The starting design is an antibody Fv directed at an antibiotic biosynthesis monooxygenase from an Acidobacteriota bacterium.

Starting design: VH: EVQLQESGPGLVKPGGSLSLSCAASGFSISDYSMSWVRQTPERGLEWVAYILRIFNYKYAPSTVKGRFTVSRDNAKNTLYLQMNSLTSEDTAVYYCAAHSVEKRGAFEYWGQGTLVTVSS VL: DIQMTQSPASLSASVGDRVTITCRASENIRNRLAWYQQKPGKSPKLLVYNADSLEEGVPSRFSGSGSGTDFSLTISSLQPEDFATYYCQHYFSVHLTFGSGTKLEIK

Target: MKDEPNIARLWTGQTTHQEAEAYYRHVREKVIPKLKEIEGHKAAYVLCRPIGERIEFLVMTVWDSMTSIRKFAGAEAERAVVAPEAKAVLFSFDEFVRHYEILS

Predicted structure:
Amino acid sequence: MKDEPNIARLWTGQTTHQEAEAYYRHVREKVIPKLKEIEGHKAAYVLCRPIGERIEFLVMTVWDSMTSIRKFAGAEAERAVVAPEAKAVLFSFDEFVRHYEILS
Amino acid sequence: EVQLQESGPGLVKPGGSLSLSCAASGFSISDYSMSWVRQTPERGLEWVAYILRIFNYKYAPSTVKGRFTVSRDNAKNTLYLQMNSLTSEDTAVYYCAAHSVEKRGAFEYWGQGTLVTVSS
Amino acid sequence: DIQMTQSPASLSASVGDRVTITCRASENIRNRLAWYQQKPGKSPKLLVYNADSLEEGVPSRFSGSGSGTDFSLTISSLQPEDFATYYCQHYFSVHLTFGSGTKLEIK
Repeated sequence: MKDEPNIARLWTGQTTHQEAEAYYRHVREKVIPKLKEIEGHKAAYVLCRPIGERIEFLVMTVWDSMTSIRKFAGAEAERAVVAPEAKAVLFSFDEFVRHYEILS
Repeated sequence: EVQLQESGPGLVKPGGSLSLSCAASGFSISDYSMSWVRQTPERGLEWVAYILRIFNYKYAPSTVKGRFTVSRDNAKNTLYLQMNSLTSEDTAVYYCAAHSVEKRGAFEYWGQGTLVTVSS
Repeated sequence: DIQMTQSPASLSASVGDRVTITCRASENIRNRLAWYQQKPGKSPKLLVYNADSLEEGVPSRFSGSGSGTDFSLTISSLQPEDFATYYCQHYFSVHLTFGSGTKLEIK
């Protein structure tokens, strides 16, 4: 049996200052709970920083496999999953995510 | 009942400093983003600083940036505005105000206002 | 910075009239617009947020409309207590900007 690395899925989006809390509240209350229901989901990290007049969010989710990610994201796993509620408060966002093998 | 009460009026010479406070009752400021807004007959309403609820990010317009600093003490339920290097252009009625997540940057609670006069 | 152009600067009307006050943004602000009422010697009071959402406790004769760049506040049947100055305000960017106000006088 081989040890397979976990996969990090990275997405970024930006809000205005005024929308930042609404976006974070959506992620905390709607997105993260749904992720916890998916077998193979391991962790979620929501990071932010100010960039000029906007707030950048980096959402990193950790999964045991691409198969588990496809349960969440579907067959086009590199396409971002962005709910209508999130689109309503985002200024801009990645349409495509990046996946990384976690080495340590 | 919800109330915001700014510190009493202030008279300051040009170049001086003044600290305003705003005490809240009937709600917790930790649940809100907080702002300072000033008003004169000539310029109307002008936002001068805010501090966001969840990230403690602060922002102020270029007219006061570097001179005015907003802060809050959630344990004392009090918002502060430190004003330095004051000029006559800073003479105004100063309001504190609160805005929640669902109202974004719309100010749902306002204080009664306090007059700051900067004159020699 | 986003400029807010409010009109008219003043308006006289009679009790029972329907009045409309307008606000134009210099760029698209979606629905991130609020309306305030301010009576002499008092602080501003929120009437409408997100362009068309009525604040709790505000009489139903007040309504807001618009999106993008053009917005309006309507009072469907003017009452004596509606004598005040009305301000629009955007919150689409970090610079929260108010309109210059509309003074509503009751004949």

Numbering is sequential along each chain, and binder residues are marked VH or VL. The Fv sits on the target's helix from His17 to Arg25. VH CDR-H2 covers His17 and reaches strand residues Cys48, Pro50 and Ile55, while VL CDR-L3 touches His17, Gln18 and Glu53. VH Arg104 and VL Arg32 form salt bridges with Glu19, and VH Arg53 with Glu21. All structures and effects on binding are computed, not measured. Each candidate is built on and compared with the reference, the best design so far.

The first candidate has isoleucine in place of VH Tyr50, which hydrogen-bonds to His17 and Gln18, and glutamate in place of VH Tyr57, which rests on Pro50 and Ile55. Per the model, the pair probably impairs recognition severely. No reliable pose emerges, perhaps because hydrogen bonds vanish while a charge faces a nonpolar patch.

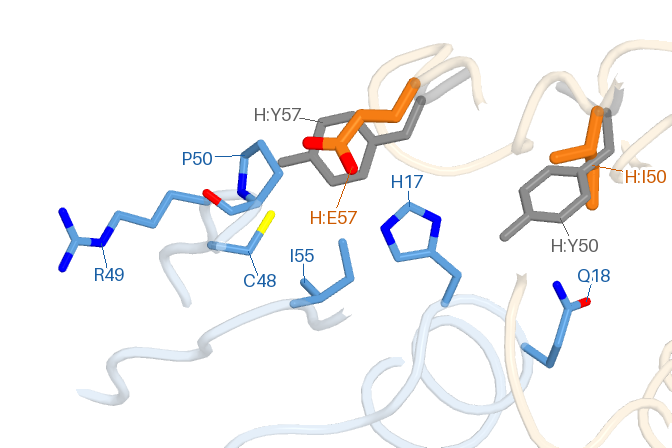
VH Tyr50Ile and Tyr57Glu overlaid on the earlier pose near His17, Gln18, Pro50 and Ile55, with old side chains gray, new ones orange and target residues blue. Only one of the repeated predictions is pictured each time, with dashes for its possible hydrogen bonds; the text goes by what most predictions agree on, which may be fewer bonds.

Next comes proline in place of VL His95, which grazes Glu53. Binding is evaluated as about unchanged. The proline makes no lasting contact, suggesting that the histidine contributes little directly. The starting design remains the reference.

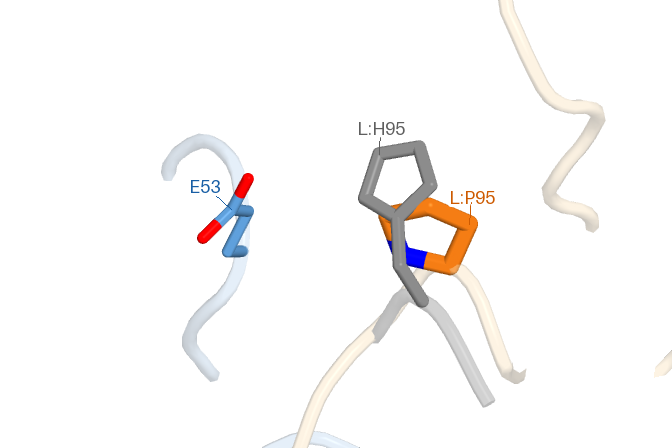
VL His95Pro beside target Glu53.

Tryptophan in place of VH His99, which skims Gln18, comes with serine in place of VL Val94, which lies against His17 and Glu53. The change is predicted to help binding greatly. The tryptophan packs against Gln18, and the serine hydrogen-bonds to the His17 side chain and the backbones of His17 and Glu53. Either could outweigh VH Tyr50 letting go of Gln18. This candidate becomes the reference.

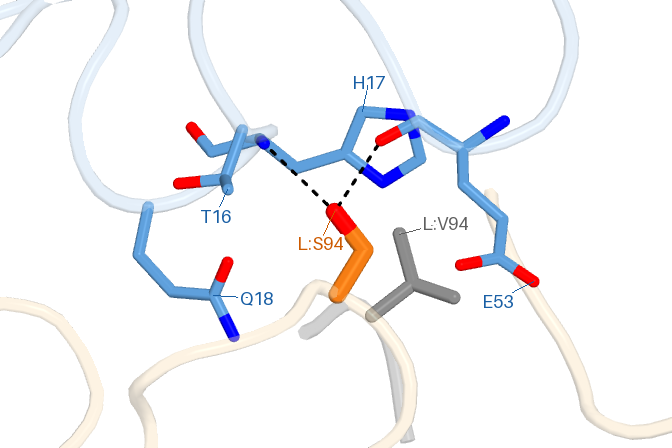
VL Val94Ser among target Thr16, His17, Gln18 and Glu53.

Asparagine goes in place of VH Phe55, which leans on Cys48, and aspartate in place of VH Gly105, at the fringe of Gln18. If both are applied, binding is expected to fall. The asparagine only brushes Cys48, and the aspartate finds no partner. Lost packing or an unpaired charge near acidic Glu19 could be responsible.

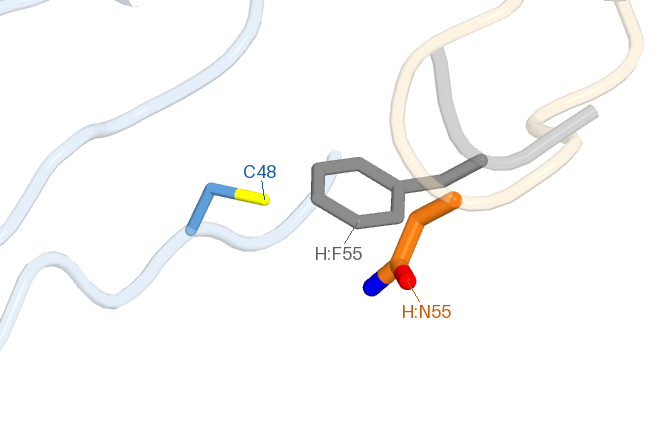
VH Phe55Asn beside target Cys48.

Serine in place of VH Leu52 alters a side chain that packs against His17. Per the model, this probably impairs recognition. The serine loses touch with the target, and VH Tyr50 loses its hydrogen bond to His17. Leucine's bulk may help seat that histidine.

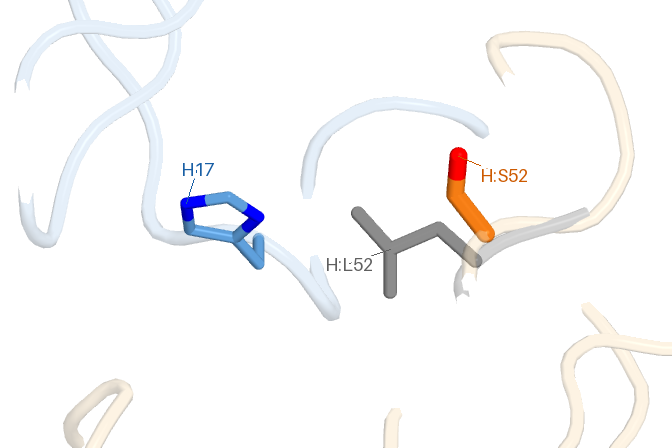
VH Leu52Ser beside target His17.

The same His17 contact is varied with tyrosine in place of VH Leu52, alongside tryptophan in place of VL Tyr91, which just reaches Gln18. Computed binding suffers. The tyrosine hydrogen-bonds to His17 and the tryptophan packs against Gln18 and Glu19, but VH Tyr50 loses His17. The larger rings may gain contacts by displacing more useful ones.

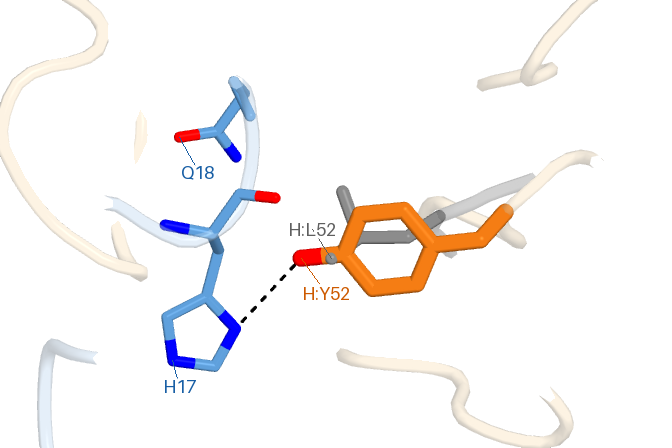
VH Leu52Tyr beside target His17 and Gln18.

Proline goes in place of VH Tyr50, a hydrogen-bond partner of His17, and glycine in place of VH Tyr57, which covers Cys48, Pro50 and Ile55. The change hurts predicted binding badly. The complex cannot be placed with confidence. Both rings are gone, and these replacements may also disturb the backbone of CDR-H2.

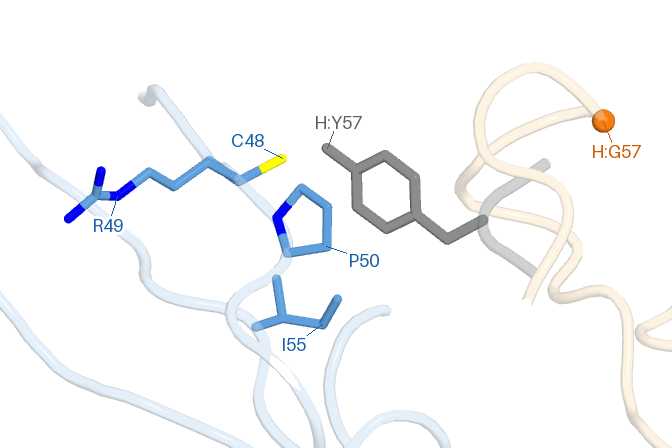
VH Tyr57Gly overlaid on the earlier pose near target Cys48, Arg49, Pro50 and Ile55.

Valine returns in place of VL Ser94, which hydrogen-bonds to His17 and Glu53. With this substitution, binding is expected to drop. Valine touches both residues but has no hydroxyl to bond with them. Since VH Trp99 stays put, this isolates a benefit from the serine, probably its polar contacts.

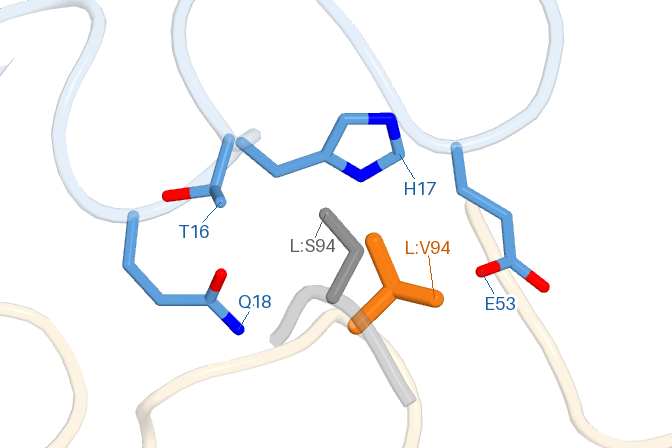
VL Ser94Val among target Thr16, His17, Gln18 and Glu53.

Phenylalanine in place of VH Leu52, on His17, is paired with methionine in place of VH Gly105, bordering Gln18. Per the model, recognition probably weakens. Both new side chains reach His17, and the methionine also meets Gln18, but VH Tyr50 no longer packs against His17. Crowding is a plausible cause.

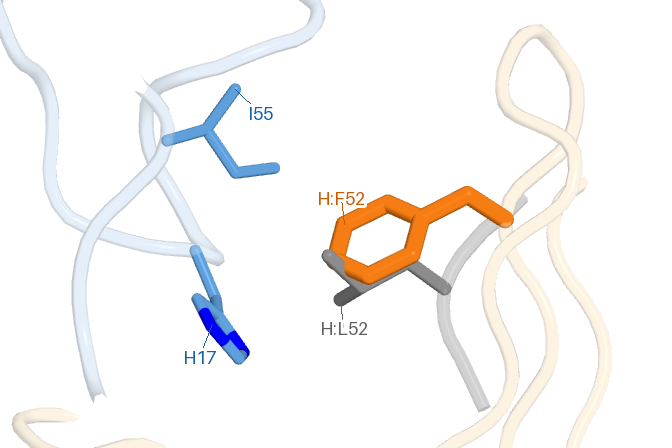
VH Leu52Phe near target His17 and Ile55.

Aspartate goes in place of VL Asn31, a CDR-L1 residue without a stable target contact. In the prediction, this neither helps nor hurts binding. The aspartate also stays clear of the target, which probably explains why its charge is tolerated. The reference stands.

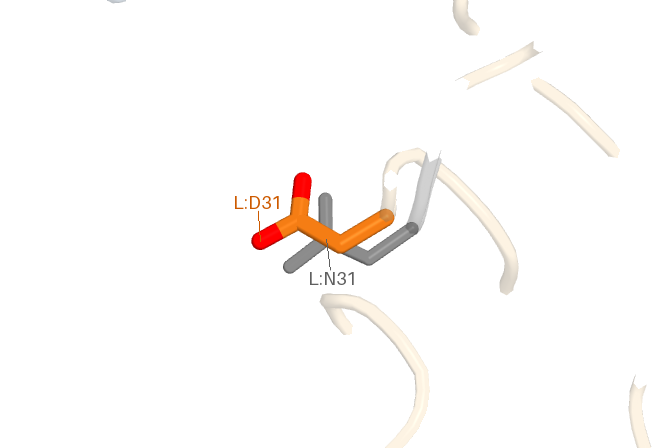
VL Asn31Asp, with no target residue close enough to draw.

Threonine in place of VH Ile54, which touches Ala20 and Glu21, accompanies lysine in place of VH Arg104, the salt-bridge partner of Glu19. The change is predicted to hurt binding. Lysine keeps the bridge, while threonine keeps only Glu21. Reduced nonpolar contact or the loss of arginine's broad charged group could account for it.

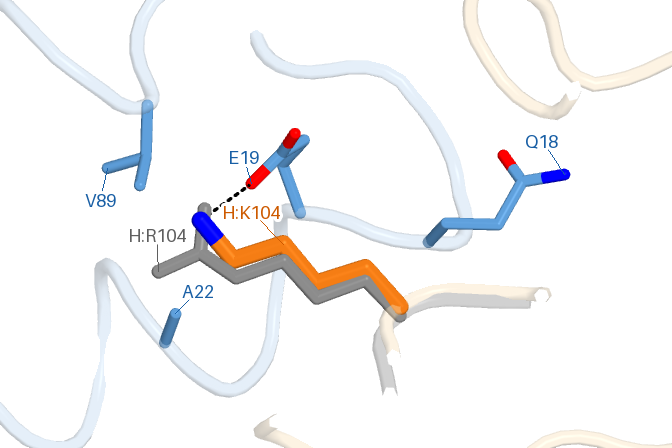
VH Arg104Lys near target Gln18, Glu19, Ala22 and Val89.

Phenylalanine goes in place of VH Tyr50, which packs against and hydrogen-bonds to His17, and threonine in place of VL Ser93, whose backbone bonds to Gln18. With both, modelled binding stays flat. The ring still meets His17 and the backbone bond survives. The ring thus seems more important than its hydroxyl, though new contacts from VL Tyr91 and VL Phe92 may compensate. Neither substitution is kept.

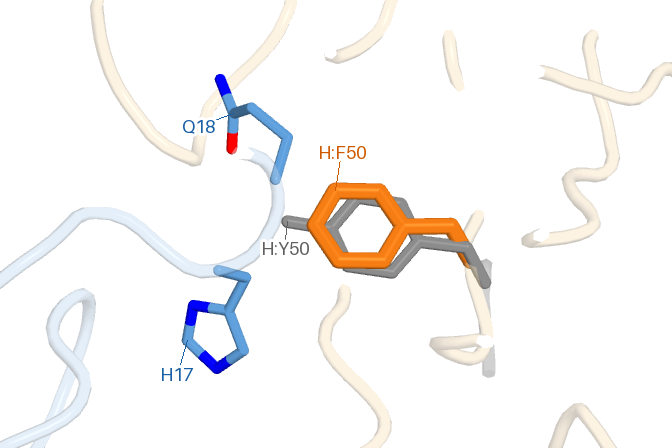
VH Tyr50Phe beside target His17 and Gln18.

Asparagine in place of VH Gly105 adds a side chain where CDR-H3 lightly touches Gln18. Per the model, it probably impairs recognition. Yet the asparagine packs against Gln18 and hydrogen-bonds to its backbone, so the contacts do not explain the result. Every replacement tried here accompanies a decline, suggesting that the loop needs glycine's small size or flexibility.

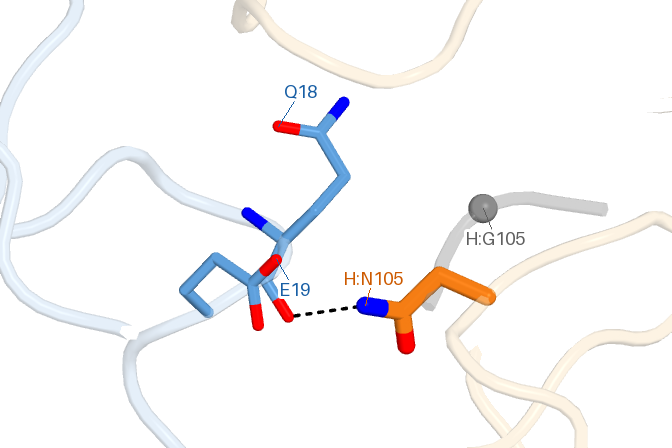
VH Gly105Asn beside target Gln18 and Glu19.

Asparagine again goes in place of VH Phe55, on Cys48, now with glutamine in place of VL Ser93, whose backbone bonds to Gln18. Binding is computed to improve. The asparagine leaves the target and the glutamine only grazes Gln18, but VH Tyr50 regains its bond to Gln18 and VH Ile54 reaches Phe57. The benefit may be indirect and cannot be assigned to either substitution. Both enter the reference.

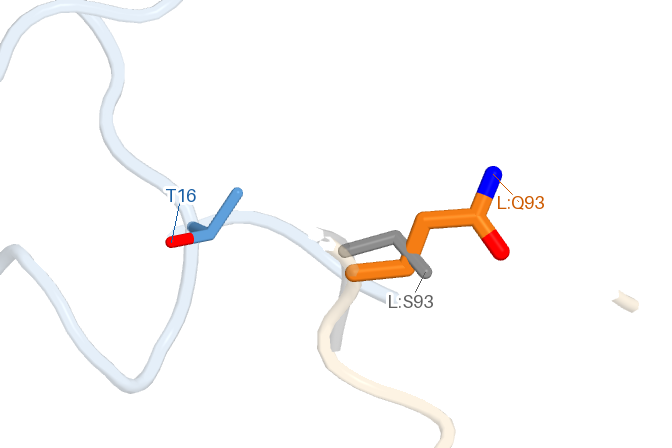
VL Ser93Gln near target Thr16.

Alanine goes in place of VH Tyr59, which packs against His17 and hydrogen-bonds to Glu53, and methionine in place of VH Arg104, paired with Glu19. The change sharply reduces predicted binding. Alanine reaches nothing, methionine touches Glu19 without a salt bridge, and VH Tyr50 loses His17 and Gln18. Several anchors apparently fail together.

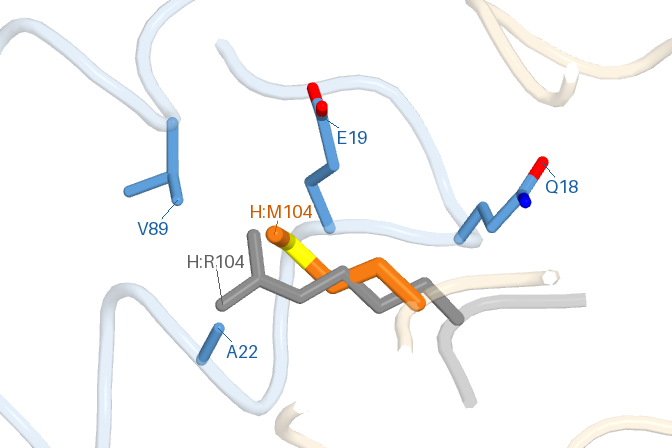
VH Arg104Met near target Gln18, Glu19, Ala22 and Val89.

Phenylalanine goes in place of both VH Leu52, on His17, and VH Tyr57, which hydrogen-bonds to the Cys48 backbone and covers Arg49, Pro50 and Ile55. If both are applied, binding is expected to fall steeply. VH Phe57 retains only Pro50, and although VH Phe52 meets His17, VH Tyr50 loses both its partners. The missing hydroxyl and crowding near His17 may each contribute.

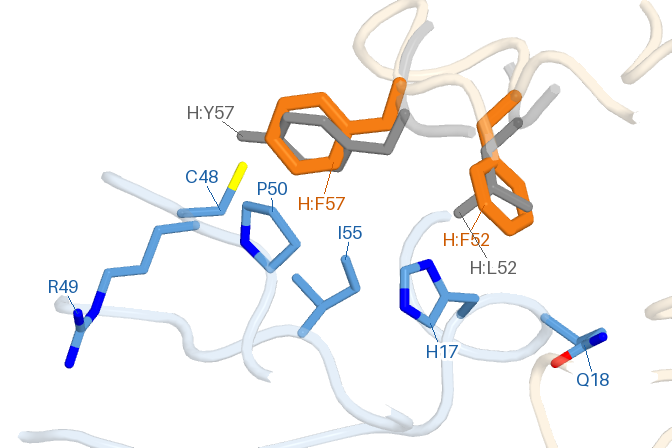
VH Tyr57Phe and Leu52Phe near target His17, Gln18, Cys48, Pro50 and Ile55.

Proline is tried again in place of VL His95, which now has no persistent target contact. Per the model, it probably enhances recognition. Proline makes no contact either, but VL Ser94 switches its hydrogen bonding from His17 to Gln18, and VH Tyr59 gains Gly52 while losing its bond to Glu53. Proline may shape CDR-L3 in a way that pays off only alongside the intervening substitutions. This becomes the reference.

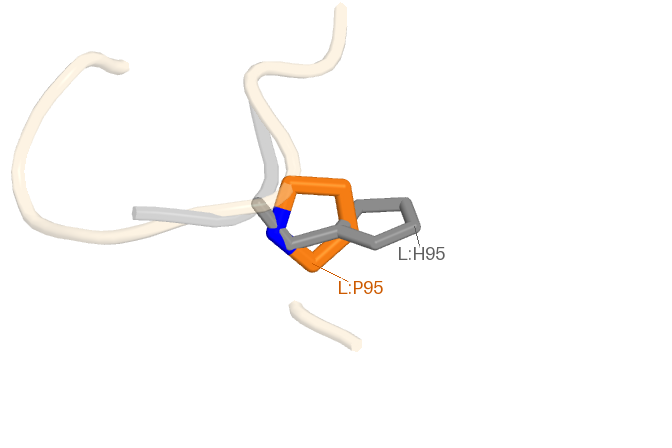
VL His95Pro, with no target residue close enough to draw.

Leucine goes in place of VH Tyr57, on Cys48, Pro50 and Ile55, and tyrosine in place of VL Arg30, which hydrogen-bonds to the Ala88 backbone. Binding is evaluated as weaker. The leucine keeps Pro50 and Ile55 but trades Cys48 for His17, and the new tyrosine holds no contact. Either shorter reach along the strand or the lost bond could explain this.

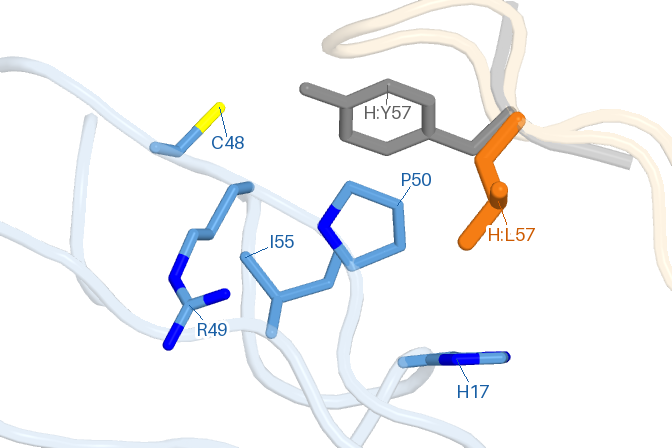
VH Tyr57Leu near target His17, Cys48, Pro50 and Ile55.

The best design overall carries VH Asn55 and Trp99 with VL Gln93, Ser94 and Pro95. It has a confidently modelled interface and is predicted to bind far better than the start.

Final design: VH: EVQLQESGPGLVKPGGSLSLSCAASGFSISDYSMSWVRQTPERGLEWVAYILRINNYKYAPSTVKGRFTVSRDNAKNTLYLQMNSLTSEDTAVYYCAAWSVEKRGAFEYWGQGTLVTVSS VL: DIQMTQSPASLSASVGDRVTITCRASENIRNRLAWYQQKPGKSPKLLVYNADSLEEGVPSRFSGSGSGTDFSLTISSLQPEDFATYYCQHYFQSPLTFGSGTKLEIK

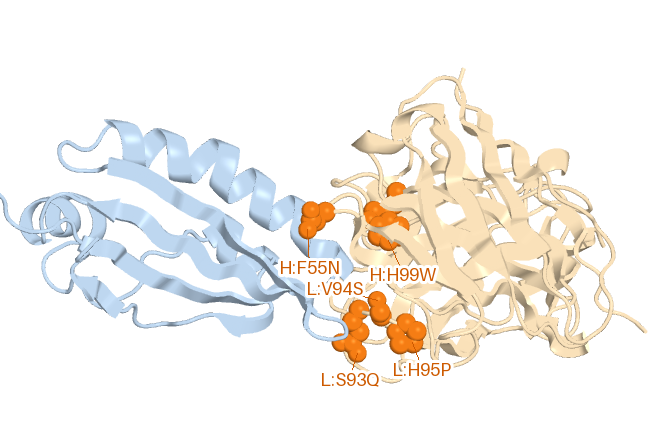
The final complex, with the target pale blue, the binder pale orange and side chains that differ from the start as orange spheres.

The predictions favor a close fit around the target's His17 and Gln18: an aromatic ring at VH 50, leucine at VH 52, and a small hydrogen-bonding serine at VL 94, with proline beside it in the final context. They favor keeping VH Tyr57 over Cys48, Pro50 and Ile55, and VH Tyr59 between His17 and Glu53, although these tyrosines were only changed in pairs with other residues. Acidic Glu19 and Glu21 are met throughout the best designs by arginines at VH 104, VL 32 and VH 53. The predictions argue against stripping the CDR-H2 tyrosines, shrinking or enlarging VH Leu52, or giving VH Gly105 a side chain. Extra contacts offer little when they come at the expense of the existing hold on His17.